# Mutating a nanobody against a HicA-related toxin-antitoxin protein

The target was a HicA-related toxin-antitoxin protein from Hyphomicrobiales.

Target sequence: MPLPGEDAGAPVPMSSKRLEKMRTNPRNDWTIEDIVKVCRDLGMNCHRPSSGSHYTVSSGFLVGALTVPYKRPIKPVYIRQLVSLADAHVRASSGGAGE

Starting nanobody, numbered sequentially rather than by an antibody scheme: QVQLVESGGGLVQPGGSLRLSCAASGSTFGIYITGWYRQAPGKQRELVAHISTRGIIRYADSVKGRFTISRDNAKNTVYLQMNSLKPEDTAVYYCNEKVYTLSVGPPPSLEVYESWGQGTQVTVSS

Co-folded model of the target and the binder:
């Protein structure tokens, strides 16, 4: 998904309230739909395989990807990994503001 | 180690155009971000535009609609086409390349590898 900076009038938030809730409570009853919403809010890729039991989450700005089993509830380890990936994505996409 | 060579700077009248080039060597895999930053005297360096190897682009608000960043993968070169130049665009323009690598193991770690070019002067003046 492209960053919204060159798209007139359609901002993509560089933060997500859902991500912040995940950060503070990774043991909550999170679902794959919650992860998809976070990816949409932040402009990350979330790919559903044609077969298999997992989603791949990645960023157009990072080397590295997260593989998340989609069985509910999503285990806390994957929620913490998503938060780390999302933080890295936001940092990389900003180009190190203030440099 | 990535080495960056910039070209295309110069003196131009307001309303004019310049095209900056950043040729990179040593980049071989993955996702990396090549960008243009600028710094005017007495000011902080600021992002102008960047592009990832996957084609994901970001522009500073001050240059949207006037500047275009692009990548030629065959030449491993990133371009900044600067149109409708204004005196406030006067600065030294630097090419930068970053690789952000996330390991999600315990604990998660983020590594950033970064290279800068020497800079090229752009002067917009009557």
């Amino acid at each position: 998904m492209p960053l919204p900076g060159e798209d007139a009038g359609a901002p993509v938030p560089m933060s997500s309230k859902r991500l912040e809730k995940m950060r503070t409570n990774p043991r909550n009853d999170w679902t794959i739909e919650d992860i998809v919403k976070v990816c949409r809010d932040l402009g990350m890729n979330c790919h559903r395989p044609s077969s298999g039991s997992h989603y791949t989450v990645s960023s157009g700005f990072l080397v590295g990807a997260l593989t998340v089993p989609y069985k509910r509830p999503i285990k806390p380890v994957y929620i913490r990994q998503l938060v780390s990936l999302a933080d890295a994505h936001v940092r990389a996409s900003s180009g190190g503001a203030g440099e | 180690q990535v080495q960056l060579v910039e070209s295309g700077g110069g003196l131009v009248q307001p309303g004019g155009s310049l095209r900056l080039s950043c040729a990179a060597s040593g980049s071989t895999f993955g996702i990396y971000i090549t960008g243009w930053y600028r710094q005017a005297p007495g000011k902080q360096r600021e992002l102008v535009a960047h592009i990832s190897t996957r084609g994901i682009i970001r522009y500073a608000d001050s240059v949207k609609g006037r500047f275009t960043i692009s990548r030629d993968n065959a030449k491993n070169t990133v371009y900044l086409q600067m149109n409708s130049l204004k005196p406030e665009d006067t600065a030294v323009y630097y090419c930068n390349e970053k690789v952000y690598t996330l390991s999600v193991g315990p604990p998660p770690s983020l590594e950033v590898y970064e290279s800068w070019g020497q800079g090229t002067q752009v002067t917009v003046s009557s």

All structures and binding outcomes described here were predicted by computation, and none was measured.

## V104H

Val104, in the binder's CDR3, lay against Gln81 of a target helix and hydrogen-bonded to it through its own backbone. In the model, V104H appeared to leave the binder worse at binding the target. The variant had no reliable pose, so its contacts could not be read. A larger, polar ring may have fitted poorly beside Gln81.

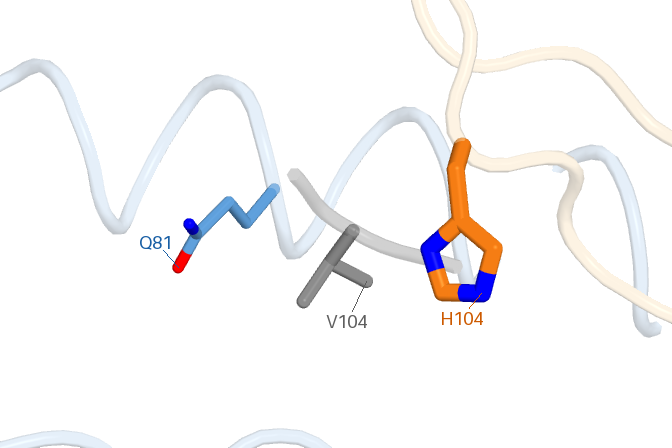
V104H overlaid on the earlier pose near target Gln81, with the old side chain gray, the new one orange and target residues blue. In every panel, a dashed line is a polar contact in that particular model; the text counts only contacts that most of the models share.

## R58H

Arg58, in CDR2, only grazed target Glu6, Met14, Ser93 and Ser94. The predicted outcome of R58H was a loss of affinity. Again, no dependable pose emerged. Histidine is shorter than arginine and mostly uncharged, but such faint original contacts offered little explanation.

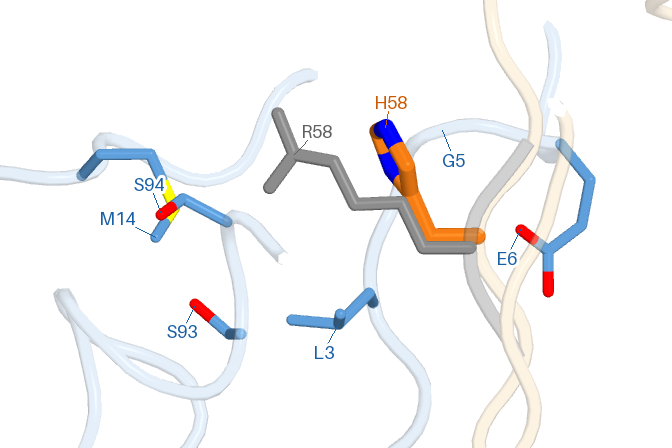
R58H overlaid on the earlier pose, with target Glu6, Met14, Ser93 and Ser94.

## L110Y

Leu110, in CDR3, rested on Ala88 and Arg91 of the target helix. The L110Y variant was predicted to be detrimental to binding. Its placement on the target was uncertain, though a broad, rigid ring may have suited this surface less well than leucine.

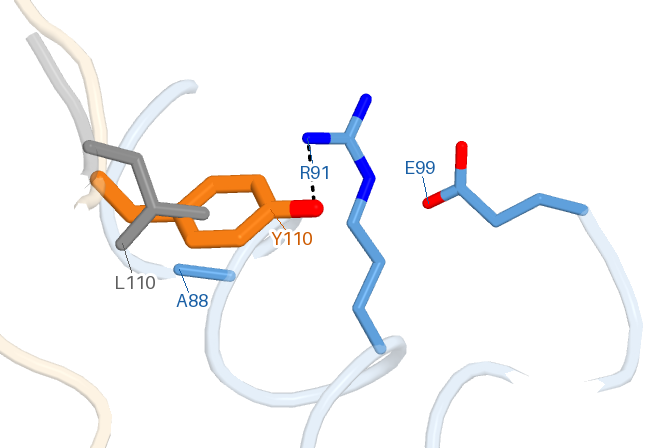
L110Y with target Ala88, Arg91 and Glu99.

## I31V

Ile31, in CDR1, packed against Phe61 and Leu62 of a target loop. With I31V, the nanobody was expected to bind more loosely than the working design, still the starting sequence. No trustworthy pose was found. Valine may have shortened the hydrophobic reach to the loop while offering nothing in exchange.

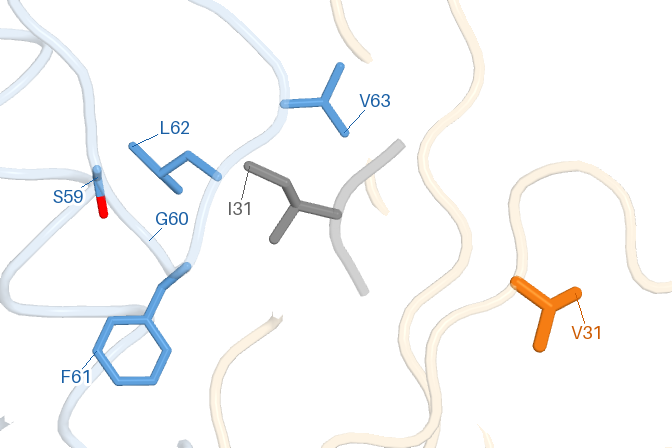
I31V overlaid on the earlier pose, with target Phe61, Leu62 and Val63.

## G30P

Gly30, in CDR1, made no consistent contact with the target. In the model, G30P left the binder far better at binding. Pro30 lay against target Val63, adding a nonpolar contact where there had been no side chain. Proline also restricts the backbone, so it may have steadied CDR1 in a useful shape. This variant became the working design.

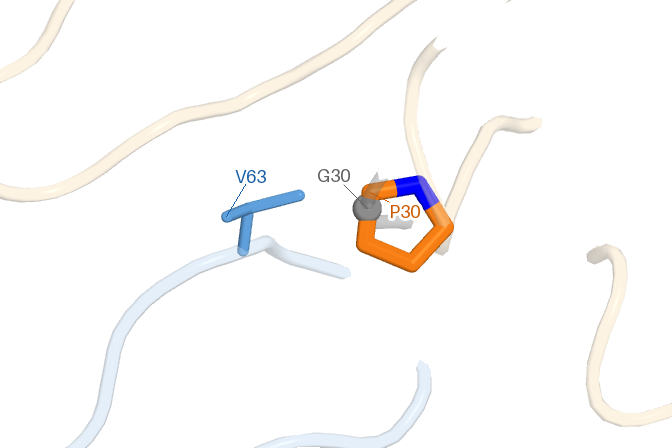
G30P with target Val63.

## L110G

In the working design, the binder's Leu110 sat against target Ala88. For L110G, the prediction was a large loss of affinity. The variant could not be placed reliably. Glycine removes the side chain and frees the backbone, which probably uncovered Ala88 and may have loosened CDR3.

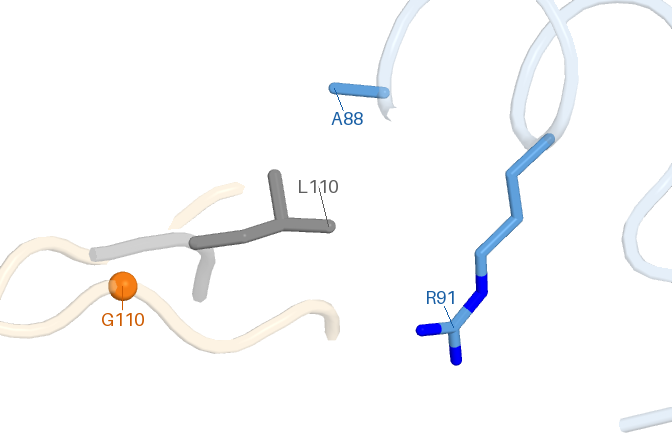
L110G overlaid on the earlier pose, with target Ala88 and Arg91.

## F29N/H50W/R58H/L110P

Phe29 in CDR1 touched target Val63, and His50 in CDR2 lay against target Ser93 and hydrogen-bonded to its backbone. Arg58 now contacted target Val12, and Leu110 covered target Ala88. The combined variant was judged strongly detrimental to predicted binding.

Asn29 still met Val63, while Trp50 spread over target Phe61, Ser93 and Gly95 without the hydrogen bond. His58 had no lasting contact, and Pro110 only brushed Ala88. The pose shifted: binder Leu102 gained target Ser84, but Pro30 left Val63, Ile56 left target Gly60, and framework Tyr37 lost its bond to the Gly95 backbone. No single mutation could be blamed, although R58H had already fared poorly alone.

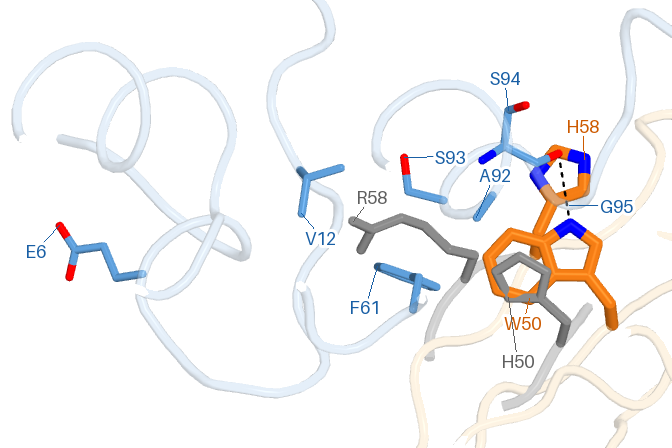
H50W and R58H with target Val12, Phe61, Ser93 and Gly95.

## R58K

The binder's Arg58 lay against target Val12. The R58K variant was expected to bind about as tightly as the working design. Lys58 instead contacted target Ser94 and hydrogen-bonded to its backbone. Beside the histidine result, this suggested that a long, positively charged side chain suited the position, whichever partner it found. Arg58 was retained.

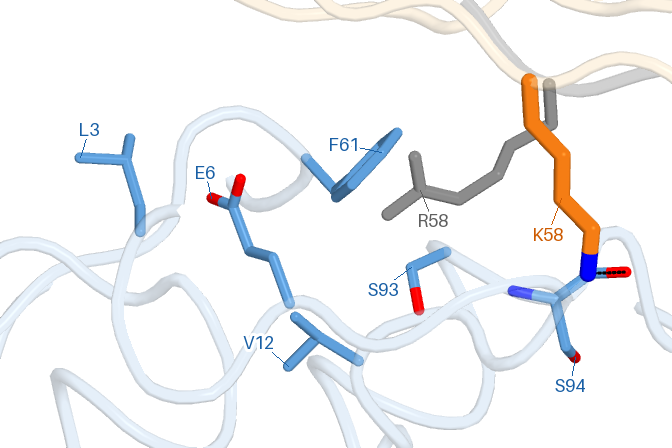
R58K with target Val12, Ser93 and Ser94.

## L102W

Leu102, in CDR3, formed a backbone-to-backbone hydrogen bond with target Val63 and packed against target Leu85. In the model, L102W appeared to make the nanobody a better binder.

Trp102 kept both interactions, extended to target Ala65, Leu66 and Ser84, and hydrogen-bonded to Ser84. The indole, with its broad face and a hydrogen-bond donor, seemed well matched to this largely nonpolar site between loop and helix. That apparently outweighed the loss of the bond from binder Val104 to target Gln81. L102W joined G30P in the working design.

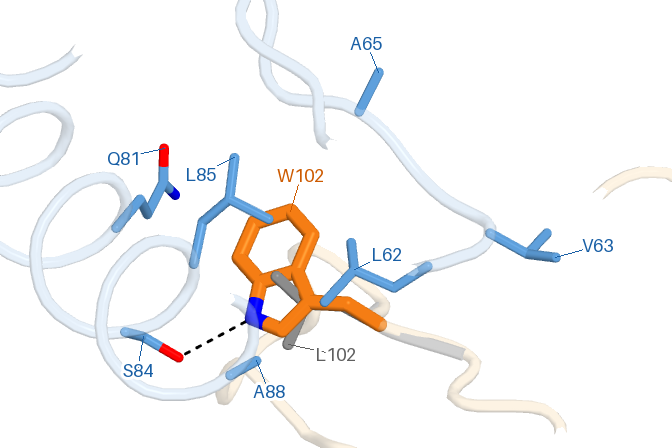
L102W with target Val63, Ala65, Ser84 and Leu85.

## I31A/K98Q/L110V/Y113E

The binder's Ile31 contacted target Phe61 and Leu62, and Leu110 contacted target Ala88. Elsewhere in CDR3, Lys98 skimmed target Gly95 and Tyr113 had no regular partner. The predicted outcome of the four mutations was reduced affinity.

Ala31 lost the loop, Gln98 grazed target Gly96 and Ala97, Val110 kept Ala88, and Glu113 remained unengaged. In a shifted pose, binder Tyr32 met target Gly60 and Phe61, and Thr34 met Gly96. However, Ile33 left Phe61 and target Ala92, and Tyr37 lost its bond to Gly95. Weaker CDR1 packing was a plausible cause, but the mutations' effects could not be separated.

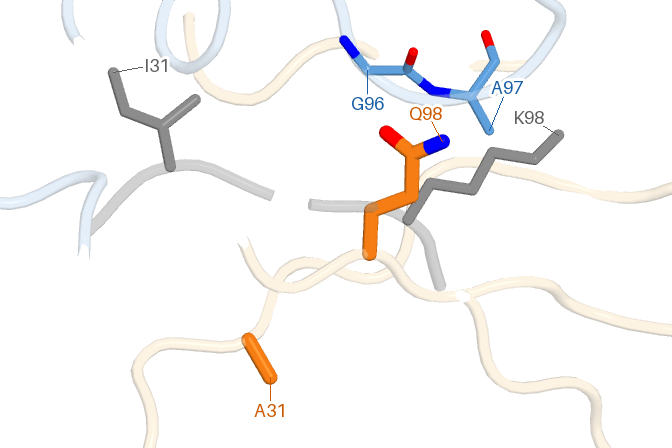
I31A and K98Q with target Gly96 and Ala97, the earlier binder overlaid on the new pose.

## V112T

Val112, in CDR3, made only glancing contact with target Arg91. V112T was assessed as detrimental to modelled binding. Thr112 had no persistent contact, and the pose moved. Binder Trp102 gained target Ala88, but Pro30 lost target Val63, and both Ile31 and Ile33 lost target Phe61. The local contacts did not explain this, though valine may have helped to support the shape of CDR3.

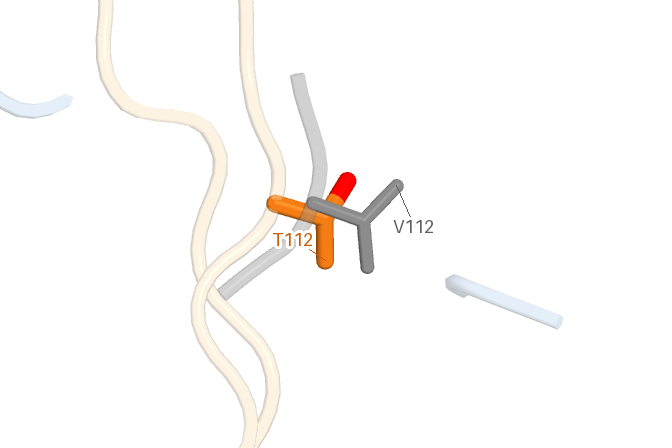
V112T, with the earlier binder overlaid on the new pose and no target residue near enough to draw.

## F29L/P30L/I56L/L110S

The binder's Phe29 now had no steady partner, while Pro30 touched target Val63. Ile56 in CDR2 lay on target Gly60 and Phe61, and Leu110 on target Ala88. The resulting nanobody was predicted to bind more loosely than the working design.

Neither Leu29 nor Leu30 engaged the target consistently, Leu56 merely brushed target Asp7, and Ser110 traded its packing for a hydrogen bond to target Arg91. As the pose changed, binder Ile31, Ile33 and Thr101 lost target Leu62, Ala92 and Val63, respectively. Removing the helpful proline probably contributed, although this variant did not isolate it.

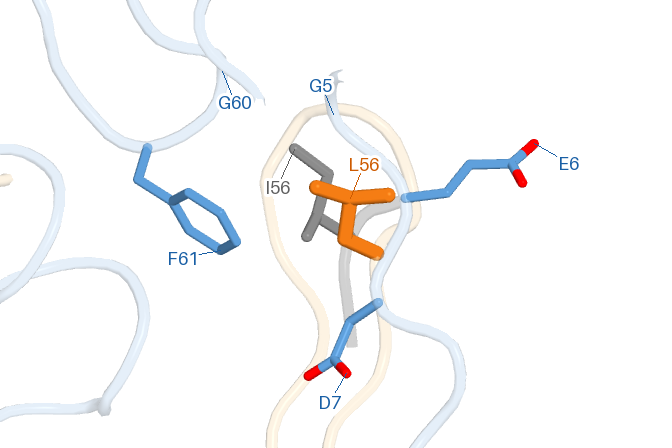
I56L with target Asp7, Gly60 and Phe61.

## V99Y

Val99, in CDR3, lay at the edge of contact with target Val63. In the model, V99Y appeared to weaken binding. Tyr99 came no more firmly against Val63, and the binder shifted. Its Trp102 gained target Leu62 and Ala88, but Ile33 left target Phe61, and Tyr37 and His50 lost their bonds to the backbones of target Gly95 and Ser93. The added bulk may have disturbed neighboring binder residues.

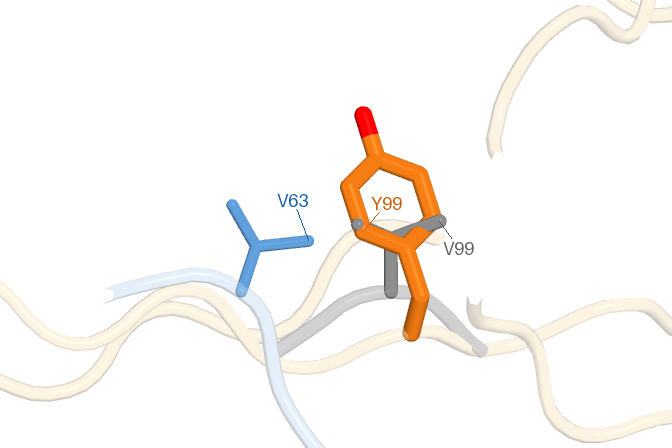
V99Y with target Val63.

## Y100S

Tyr100, in CDR3, packed against target Leu62, Arg91 and Ala92, and its backbone hydrogen-bonded to that of target Val63. For Y100S, the predicted result was a loss of affinity. Ser100 preserved the backbone bond but none of the packing, and binder Pro30 and Ile31 also lost their hold on the target loop. The aromatic ring probably bridged the target's loop and helix while helping to position CDR1.

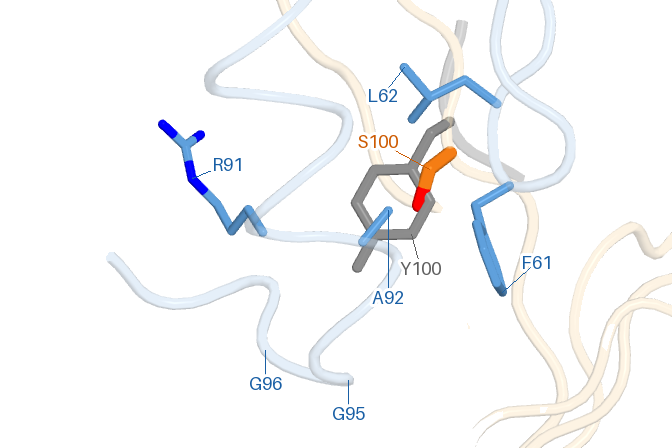
Y100S with target Leu62, Arg91 and Ala92.

## I31K/I33V/I56D/Y59L

In CDR1, Ile31 contacted target Phe61 and Leu62, and Ile33 contacted Phe61 and target Ala92. In CDR2, Ile56 touched target Gly60 and Phe61, while Tyr59 had no stable contact. Together, the mutations were judged inconsequential for predicted binding.

Lys31 stayed against Leu62 and hydrogen-bonded to the backbone of target Ser59. Val33 only grazed Phe61, Asp56 kept Phe61 alone, and Leu59 remained unengaged. Binder Trp102 gained target Ala88, while Pro30 lost target Val63. The new interactions may have offset the reduced packing. The working design was unchanged.

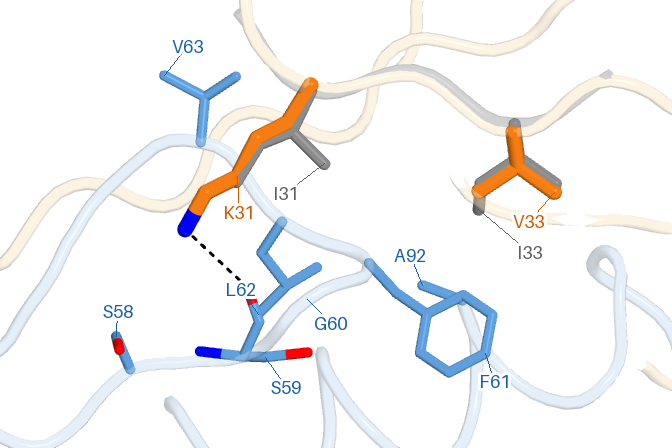
I31K and I33V with target Ser59, Phe61, Leu62 and Ala92.

## I31N/R54K/I56L/T101V

The binder's Ile31 lay on target Phe61 and Leu62. In CDR2, Arg54 touched target Gly60, and Ile56 touched both Gly60 and Phe61. Thr101 in CDR3 rested on target Val63. This variant was expected to bind more tightly than the working design.

Asn31 exchanged hydrophobic packing for a hydrogen bond to the Leu62 backbone, while Lys54, Leu56 and Val101 kept their predecessors' partners. An amide suits exposed backbone, and valine offers Val63 a more nonpolar neighbor than threonine does. Either might have helped, but none of the mutations was tested alone. All four were carried forward.

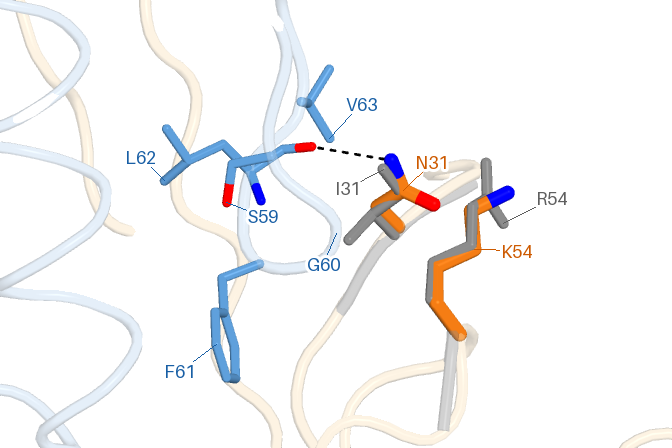
I31N and R54K with target Gly60, Phe61 and Leu62.

## The final design

The best design overall carried G30P/I31N/R54K/I56L/T101V/L102W. It had a confidently modelled interface and was predicted to bind far better than the starting nanobody.

Final sequence: QVQLVESGGGLVQPGGSLRLSCAASGSTFPNYITGWYRQAPGKQRELVAHISTKGLIRYADSVKGRFTISRDNAKNTVYLQMNSLKPEDTAVYYCNEKVYVWSVGPPPSLEVYESWGQGTQVTVSS

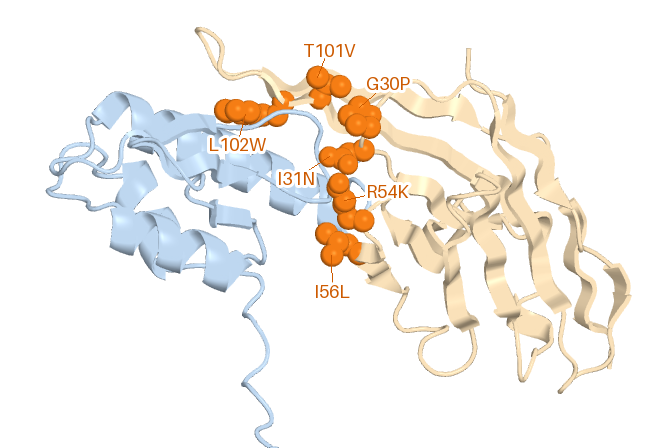
The final complex, with the target pale blue, the binder pale orange and the mutated side chains as orange spheres.

## What the target wants from a binder

The predictions favored a binder that gripped both the target loop from Gly60 to Val63 and the helix from Gln81 to Ser93. Binder positions 100 and 102 joined these surfaces, each bonding to the Val63 backbone and supplying an aromatic ring. Tyrosine at 100 covered target Leu62, Arg91 and Ala92, while tryptophan at 102 reached Ala65, Leu66, Ser84 and Leu85.

Around the target loop, the models favored proline at binder position 30 and retained aliphatic side chains at 33, 56 and 101. Position 31 appeared to accept either isoleucine's packing or a polar side chain that bonded to the loop backbone, although the polar residues were seen only in combinations. Along the helix, valine at 104 and leucine at 110 were preferred. His50 supplied a bond to the target's Ser93 backbone, and either arginine or lysine served at 58.

The predictions disfavored smaller nonpolar residues at 31, serine at 100, histidine at 58 or 104, and either tyrosine or glycine at 110. They also favored leaving the binder's Val99 and Val112 alone: both made little contact with the target, yet replacing either shifted the pose and lowered predicted affinity.